The starting design was a 65-residue minibinder, with two strands and a helix at its interface, against the mitochondrial complement component 1 Q subcomponent-binding protein from Plagiorchiida.

Target sequence: MSSADKKEDLPMLEAHPDIRIRLRKPSGKSVIFNCSLPSRDTRQQLSAEGDPNLPTYSVDSVEMEGVPGYFVYTDLFDDNMYDHTMQLLMERQLDASFQDQLQDYCTAEEHKLYLKFLDEFHAYCRD

Starting binder: MKITIEITFNKGGGPRSVTIDIEDDDEEDEEALNDWILLFARHQARYLPKEEARRLIDAVERALQ

In silico complex, binder last:
Amino acid sequence: MSSADKKEDLPMLEAHPDIRIRLRKPSGKSVIFNCSLPSRDTRQQLSAEGDPNLPTYSVDSVEMEGVPGYFVYTDLFDDNMYDHTMQLLMERQLDASFQDQLQDYCTAEEHKLYLKFLDEFHAYCRD
Amino acid sequence: MKITIEITFNKGGGPRSVTIDIEDDDEEDEEALNDWILLFARHQARYLPKEEARRLIDAVERALQ
């Protein structure tokens, strides 16, 4: 069995979950960035087309902890506003290297959840 | 400043989340956050009536000085 066959047989194991990045000031106040991790193919394309040192996750919306459920969506941000938002997060260590580690972690967790799902499905079928 | 990352599996708000906490005790990083706060306020002021926009920017500038 080739590694390519195993890779193609496991497309549902690719993890691109939603992530929330909370920046909490010492006062206890928080701003929250709702973000998305790209698929492997999209990450490779963006890294090839751009600066590979830049992260490829996207910030989708901004939320204040005091107004939960209300989002300011970044599709209204001009390029300068969006770029400064990314720079803020990168300066807080949420850079391309961190993203690589996070995506590896998320993929491993998704795999564990899938195996647990199959295990429960098997148990359901036996009983 | 503390950084918390909450991860939600199964897109669309799935049944599980994992929280990863990152401690950031570099106090100089508050300057970058304050810069972002002012930029965000100026950006959002574009969507407010003129007088409300002015009040917002004035209040933010005073809070950051």
């Amino acid at each position: 069995m080739s590694s390519a066959d195993k890779k193609e047989d496991l497309p549902m194991l690719e993890a691109h979950p939603d992530i929330r990045i909370r920046l909490r000031k010492p006062s206890g106040k928080s701003v929250i960035f709702n973000c998305s991790l790209p698929s492997r193919d999209t990450r490779q394309q963006l890294s090839a087309e751009g600066d590979p040192n830049l992260p490829t996750y996207s910030v989708d919306s901004v939320e204040m902890e005091g107004v939960p459920g209300y989002f300011v969506y970044t599709d209204l941000f001009d390029d300068n506003m969006y770029d400064h938002t990314m720079q803020l997060l990168m300066e807080r260590q949420l850079d391309a290297s961190f993203q690589d580690q996070l995506q590896d972690y998320c993929t491993a967790e998704e795999h564990k959840l899938y195996l647990k799902f199959l295990d429960e499905f098997h148990a359901y079928c036996r009983d | 400043m503390k950084i918390t990352i909450e991860i939600t599996f199964n897109k669309g708000g799935g049944p599980r989340s994992v929280t990863i906490d990152i401690e950031d005790d570099d106090e100089e990083d508050e300057e970058a956050l304050n810069d972002w706060i002012l930029l965000f306020a100026r950006h959002q002021a574009r969507y407010l009536p003129k007088e409300e926009a002015r009040r917002l920017i004035d209040a933010v500038e005073r809070a950051l000085q």

The binder's first strand paired through its backbone with the target strand running from Asp18 to Arg24, while hydrophobic side chains from both binder strands rested against target Phe98 and Tyr105. On the binder's helix, Trp36, Leu39, Phe40 and His43 surrounded target Met81. All structures and binding effects here were computed, not measured, and may be mistaken. Each variant was compared with its parent, the best design up to that point.

## Variant 1

The p.Met1Pro + p.His43Asn variant looked like a better binder than the starting design in the prediction. Binder Pro1 gave up methionine's contacts with target Leu23 and Arg92 and only grazed Gln93. Asn43 kept target Met81 but lost histidine's contact with Phe77 and its hydrogen bonds to the Leu76 and Asp78 backbone.

These local losses did not explain the gain, but the binder had also shifted, so that its second strand now paired with the target strand. Both mutations were carried forward.

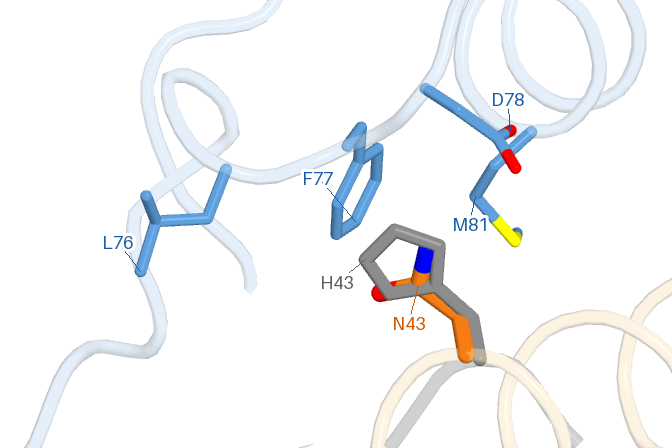
The p.His43Asn site beside target Leu76, Phe77, Asp78 and Met81, with the old side chain gray, the new one orange and the target's residues blue. Throughout, dashed lines are the polar contacts of just the one model drawn; only those that persist from model to model count as bonds in the text.

## Variant 2

Carrying p.Gly14Ile + p.Val18Met + p.Thr19Tyr, the binder was predicted to bind less well than the parent. Binder Ile14 lost glycine's backbone hydrogen bond to target Glu110, and Tyr19 found no lasting partner. Met18 touched target Phe98, Leu102 and Tyr105 but lacked valine's backbone bonds to Asp18 and Arg20. The first strand took over the pairing again, suggesting that the parent's arrangement was easily upset.

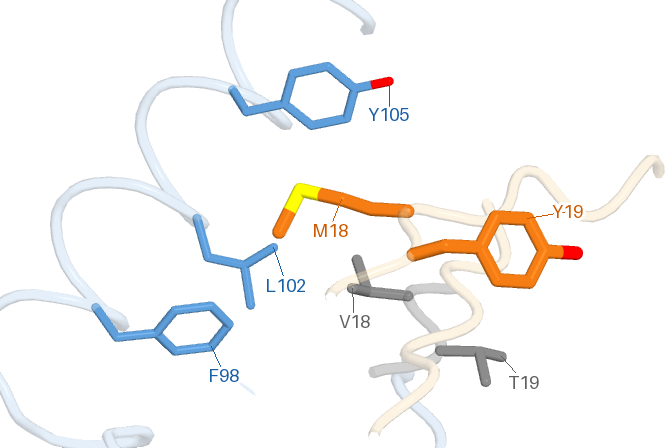
The p.Val18Met and p.Thr19Tyr sites with target Phe98, Leu102 and Tyr105, the old binder laid onto the new pose.

## Variant 3

For p.Arg16Glu, the computed verdict was a probable loss in affinity. Binder Arg16 had made a backbone hydrogen bond to target Asp18. The pose shifted, that bond disappeared, and Glu16 ended up near target Glu109. A negative charge plausibly suited this acidic neighbourhood poorly.

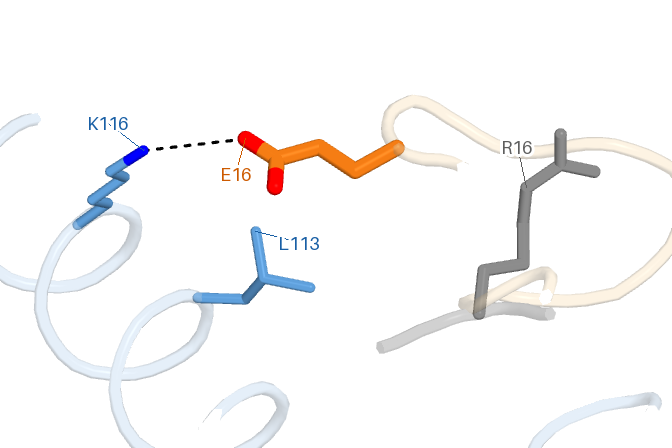
The p.Arg16Glu site with target Leu113 and Lys116, the old binder laid onto the new pose.

## Variant 4

Predicted affinity after p.Val18Lys + p.Asp29Ser was reduced. Binder Val18 had nestled against target Pro17, Ile19 and Leu102, whereas Lys18 merely brushed Tyr105 and Glu109 in a shifted pose, without the strand pairing. Ser29 preserved a backbone hydrogen bond to target Arg92. Putting a charge into a hydrophobic site seemed the likelier cause, though it was not tested alone.

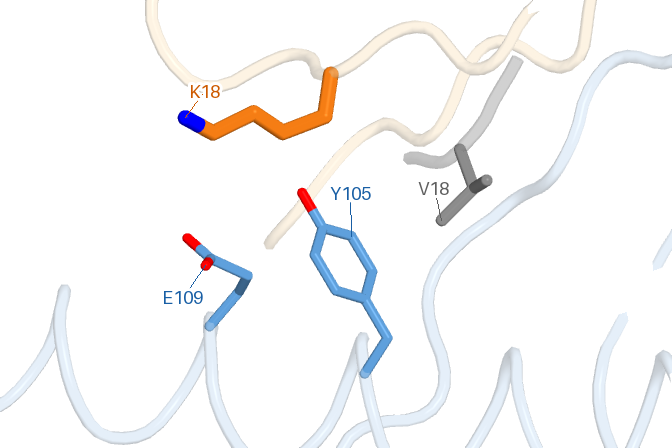
The p.Val18Lys site with target Tyr105 and Glu109, the old binder laid onto the new pose.

## Variant 5

In the p.Ile7Pro + p.Pro15Leu + p.Ile20Val variant, modelled recognition of the target improved over the parent. Binder Pro7 largely withdrew from target Tyr105, and Leu15 kept Pro17 while losing Cys106 and Glu109. Val20 retained its backbone bonds to target Arg20 and Arg22, and its side chain traded Leu94 for Leu102. Binder Ile5 newly reached target Leu102 and Tyr105.

The hydrophobic surfaces may have fitted together better, and proline, lacking a backbone NH, may have discouraged pairing through the first strand. No mutation could be credited individually, and all three were kept.

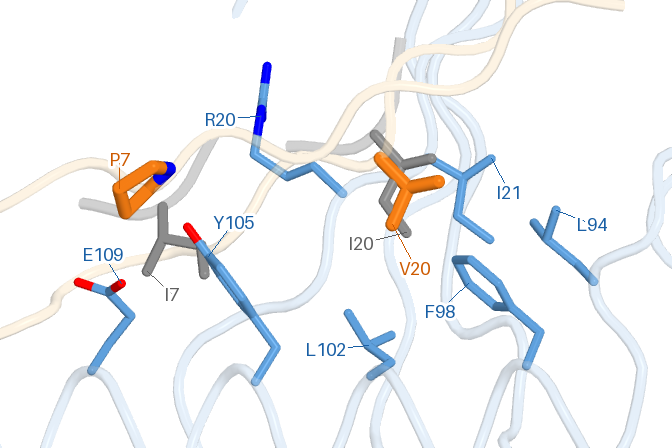
The p.Ile20Val and p.Ile7Pro sites among target Arg20, Ile21, Leu94, Phe98, Leu102, Tyr105 and Glu109.

## Variant 6

The p.Asp24Met variant was predicted to be a better binder than the parent. Binder Asp24 had formed a salt bridge with target Arg92. Met24 kept the backbone bond to target Arg24 and lay against Leu23, Arg24 and Arg92, while binder Asp29 took over the salt bridge.

Arginine has a hydrocarbon stem beneath its charged tip, so methionine probably added nonpolar contact without leaving that charge unpaired. This variant became the parent.

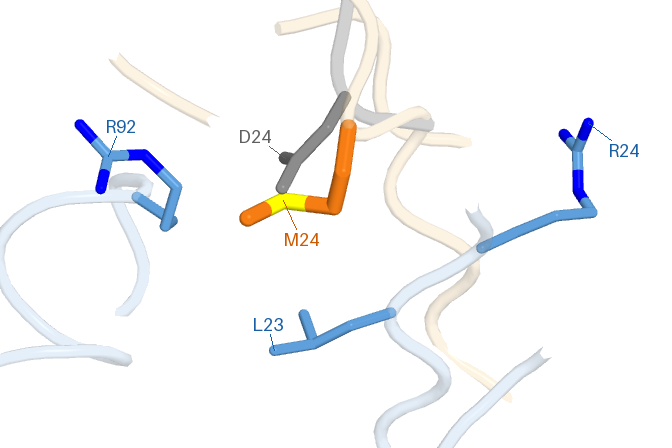
The p.Asp24Met site with target Leu23, Arg24 and Arg92.

## Variant 7

With p.Met24Glu, the binder was impaired in computed binding. Binder Glu24 touched the same target residues as methionine and formed a salt bridge with target Arg92, but binder Asp29 lost its own. The ion pair had simply moved. Like the aspartate before it, glutamate apparently suited this spot less well than a nonpolar side chain.

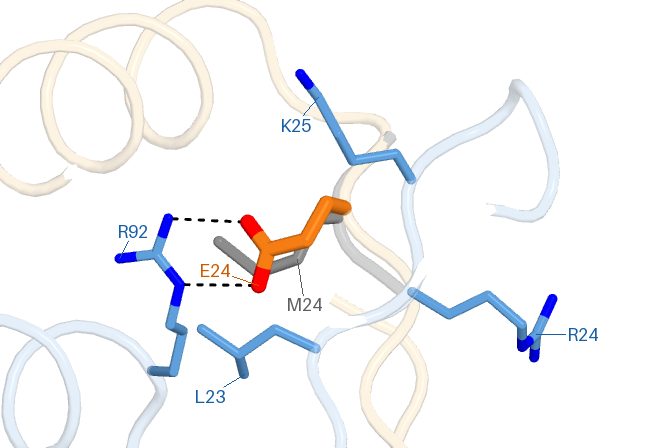
The p.Met24Glu site with target Leu23, Arg24, Lys25 and Arg92.

## Variant 8

The prediction for p.Pro1Asn was that it probably made no real difference. Binder Asn1 lost proline's contact with target Arg92 but kept the backbone hydrogen bond to Gln93, suggesting that the side chain mattered little here. The parent stayed unchanged.

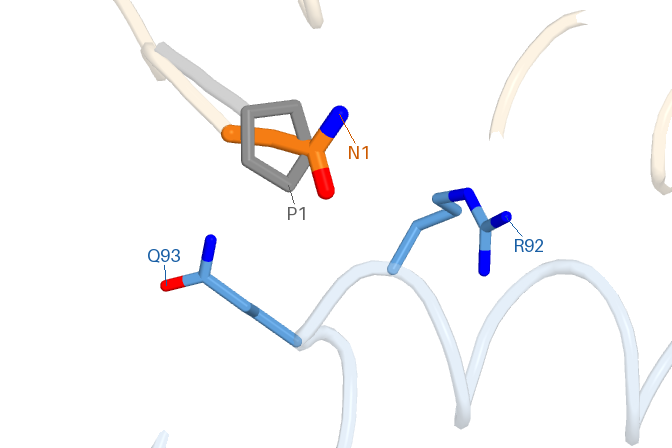
The p.Pro1Asn site with target Arg92 and Gln93.

## Variant 9

Modelled affinity after p.Glu28Leu + p.Phe40Leu was sharply reduced. Binder residue 28, previously at the fringe of target Arg92, gained a backbone hydrogen bond to it. Leu40 still met target Phe77 and Met81 but no longer reached Val72. The smaller side chain may have underfilled this hydrophobic site, although that contact alone hardly explained so large a drop.

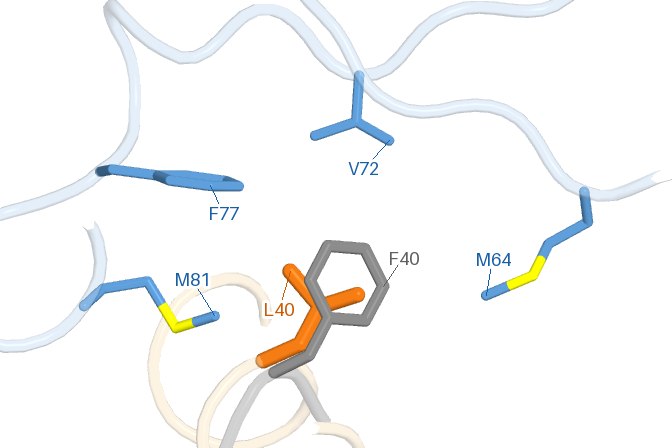
The p.Phe40Leu site with target Met64, Val72, Phe77 and Met81.

## Variant 10

In the p.Ile5Gln + p.Met24Gln variant, predicted recognition was far poorer than in the parent. Binder Gln5 abandoned isoleucine's contacts with target Phe98 and Leu102 and hydrogen-bonded to Tyr105 and Glu109. Gln24 retained methionine's neighbours and added a hydrogen bond to target Arg92. The new bonds apparently did not repay the loss of two hydrophobic side chains, perhaps because polar groups must shed water to form them.

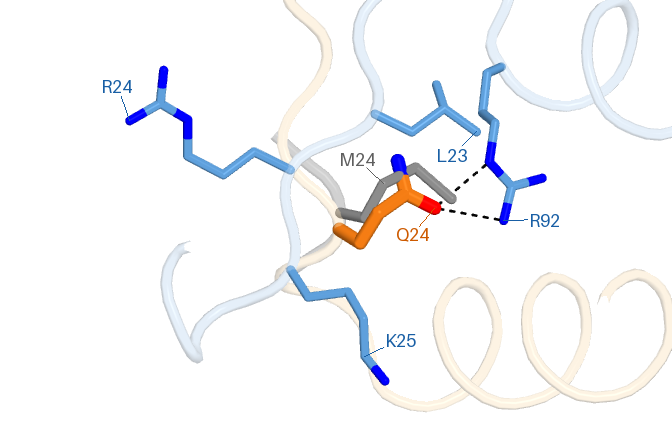
The p.Met24Gln site with target Leu23, Arg24, Lys25 and Arg92.

## Variant 11

The p.Pro1Asn + p.Leu15Lys + p.Asn43Glu variant looked like a worse binder than the parent when modelled. Binder Lys15 left target Pro17 and Cys106 for a salt bridge with Asp18. Glu43 gained target Phe77, but lost the parent's hydrogen bond to the Leu76 backbone and brought its charge close to Asp78. Asn1 kept proline's contacts and had been neutral alone, so suspicion fell on the two new charges.

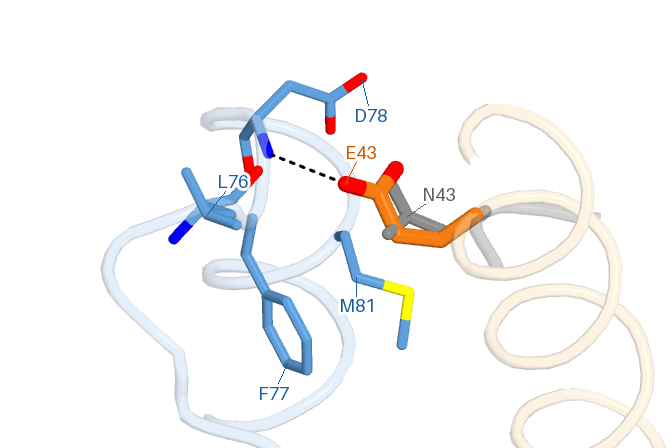
The p.Asn43Glu site with target Leu76, Phe77, Asp78 and Met81.

## Variant 12

Carrying p.Arg16Asn + p.Asp21Glu, the binder was essentially unchanged in predicted binding. Binder Asn16 made the same backbone bond to target Asp18 as arginine had. Glu21 kept the salt bridge with target Arg24 and still touched Arg22, though without an ion pair. Both positions seemed to tolerate these swaps, but neither mutation was adopted.

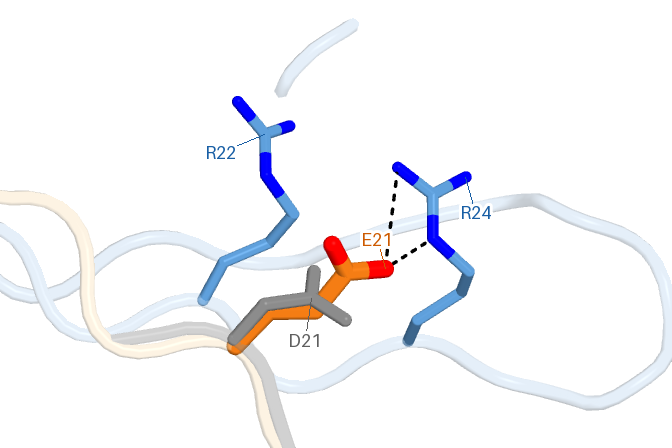
The p.Asp21Glu site with target Arg22 and Arg24.

## Variant 13

The computed reading of p.Asp35Gln + p.Phe40Leu was a likely loss in affinity. Binder Asp35 had only skimmed target His84, and Gln35 made no stable contact. Leu40 again fell short of target Val72. With little changing at position 35, the missing aromatic ring was the more plausible cause.

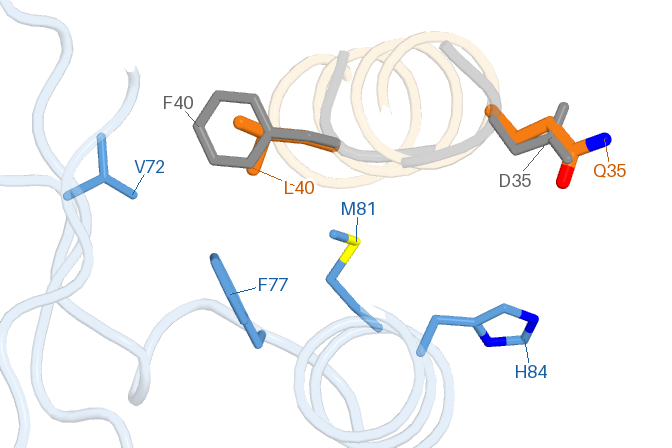
The p.Phe40Leu and p.Asp35Gln sites with target Val72, Phe77, Met81 and His84.

## Variant 14

Predicted affinity after p.Pro1Val + p.Met24Gln + p.Asp29Pro fell steeply. All three mutations lay around target Arg92. Binder Val1 lost contact with it and the backbone bond to Gln93. Gln24 hydrogen-bonded to Arg92 but lost methionine's side-chain contacts, and Pro29 removed the salt bridge. Proline may also have disturbed the binder's helix, though these effects could not be separated.

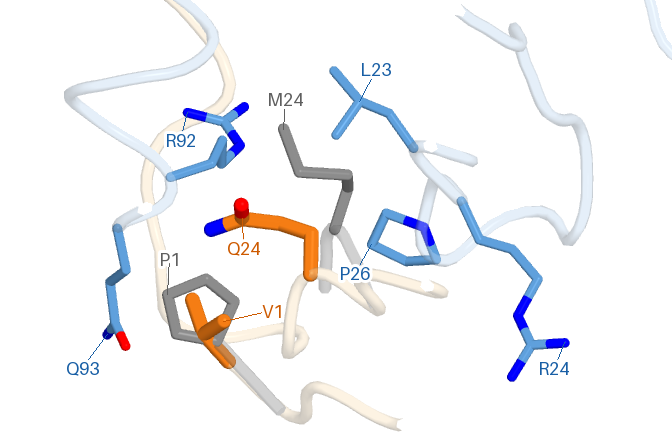
The p.Met24Gln and p.Pro1Val sites with target Leu23, Arg24, Pro26, Arg92 and Gln93.

## Variant 15

In the p.Leu15Ser + p.Asn43His variant, computed recognition was poorer than in the parent. Binder Ser15 exchanged leucine's contacts with target Pro17 and Cys106 for a hydrogen bond to Asp18. His43 kept asparagine's hydrogen bonds and added target Phe77, although binder Tyr47 lost its contact with Leu76. As with lysine earlier, a polar residue at position 15 may have been a poor trade.

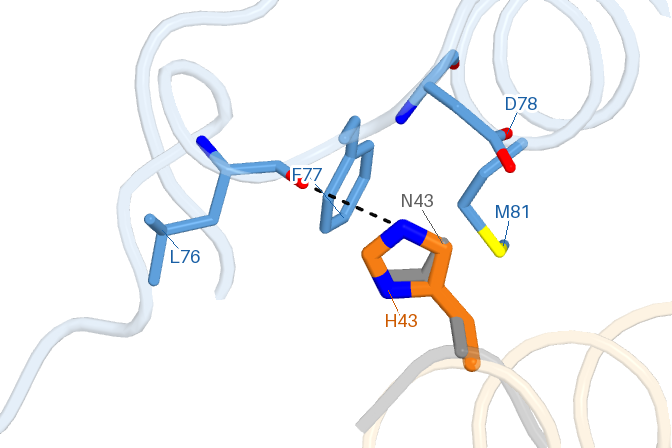
The p.Asn43His site with target Leu76, Phe77, Asp78 and Met81.

## Variant 16

The p.Arg16Met + p.Phe40Leu variant appeared to be a weaker binder than the parent in the model. Binder Met16 preserved the backbone bond to target Asp18, while Leu40 once more lost Val72. Leucine had now accompanied a predicted decline with three different partners, which strengthened the case for phenylalanine without isolating it.

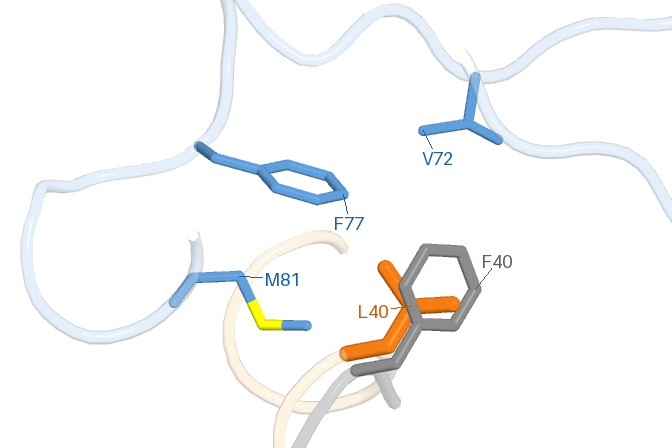
The p.Phe40Leu site with target Val72, Phe77 and Met81.

## Variant 17

With p.Ser17Asn + p.Val18Tyr + p.Phe40Met, the binder was expected to bind more weakly. Binder Asn17 added contact with target Arg20, Tyr18 added Glu109, and Met40 retained all of phenylalanine's partners, including Val72. However, binder Leu15 lost target Pro17, and binder Arg16 lost its backbone bond to Asp18. The bulky tyrosine may have pried this end of the strand away, or flexible methionine may have fitted less snugly than a ring.

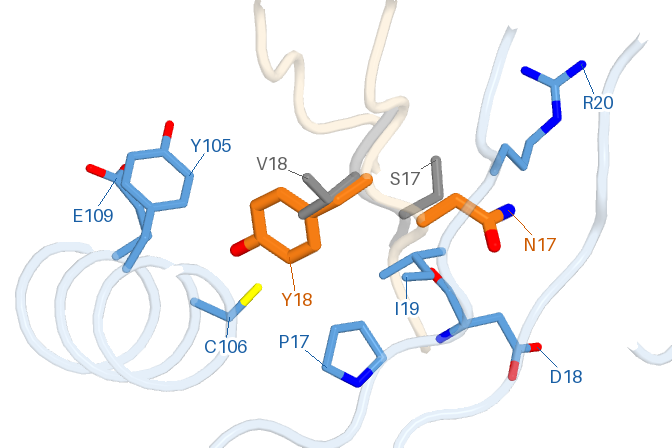
The p.Val18Tyr and p.Ser17Asn sites with target Pro17, Asp18, Ile19, Arg20, Tyr105, Cys106 and Glu109.

## Variant 18

For p.Asp29Arg, the prediction pointed to a loss in affinity. Binder Asp29 had paired with target Arg92, whereas Arg29 lay against target Lys25, one positive charge beside another. Replacing attraction with repulsion was the likely reason.

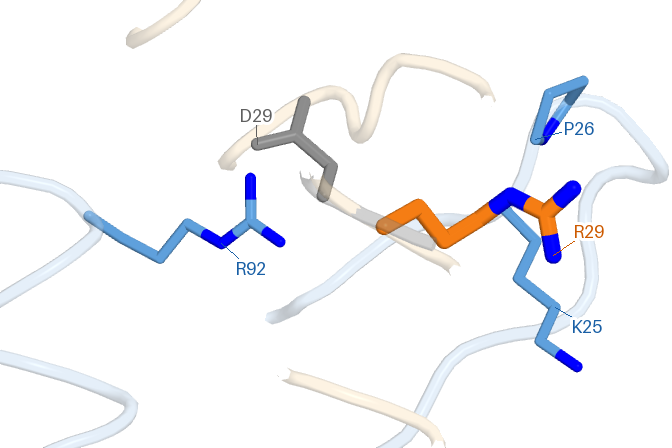
The p.Asp29Arg site with target Lys25, Pro26 and Arg92.

## Variant 19

Modelled affinity after p.Ile5Phe + p.Val20Ile was about the same. Binder Phe5 kept target Phe98 and Tyr105 and swapped Leu102 for Gln101, while Ile20 reproduced valine's contacts. This patch seemed to accept larger hydrophobic residues without rewarding them, and the parent was retained.

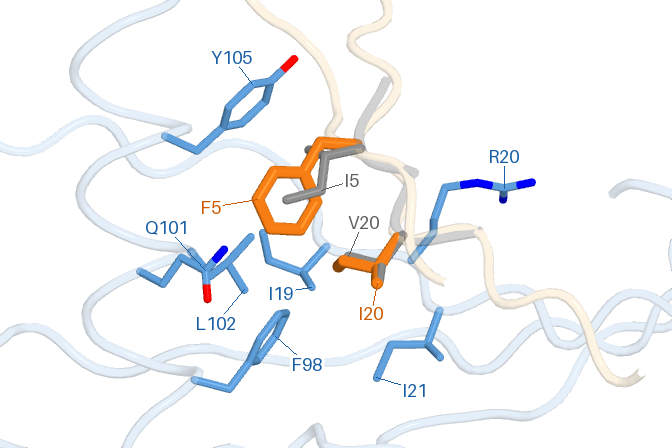
The p.Val20Ile and p.Ile5Phe sites with target Ile19, Arg20, Ile21, Phe98, Gln101, Leu102 and Tyr105.

## What the target favored

The best design overall was variant 6, carrying p.Met1Pro + p.Ile7Pro + p.Pro15Leu + p.Ile20Val + p.Asp24Met + p.His43Asn. It was predicted to bind far better than the starting design, with a confidently modelled interface.

Final binder: PKITIEPTFNKGGGLRSVTVDIEMDDEEDEEALNDWILLFARNQARYLPKEEARRLIDAVERALQ

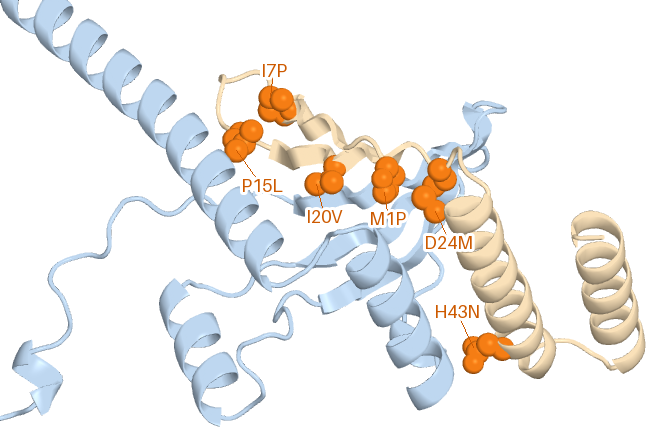
The whole final complex, with the target pale blue, the binder pale orange and the side chains that differ from the start as orange spheres.

The predictions favored a binder whose residues 16 to 24 paired through their backbone with target Asp18, Arg20, Arg22 and Arg24. Beside that pairing, they favored hydrophobic side chains: Ile5 and Val20 against target Phe98 and Leu102, and Leu15 and a compact Val18 against Pro17 and Cys106. Near target Arg92, the preferred combination was nonpolar Met24 with acidic Asp29, while binder Asp21 and Glu23 met the charge of target Arg24.

On the helix, binder Trp36, which was never varied, and Phe40 covered the hydrophobic surface around target Met81, and neutral Asn43 hydrogen-bonded to the backbone of the adjacent target loop.

The predictions argued against like charges near target Lys25 or Glu109, and possibly Asp78. With less certainty, because these mutations came in combinations, they also disfavored replacing binder Phe40, enlarging Val18, or giving up hydrophobic contact at binder positions 5 and 15 for a hydrogen bond or salt bridge.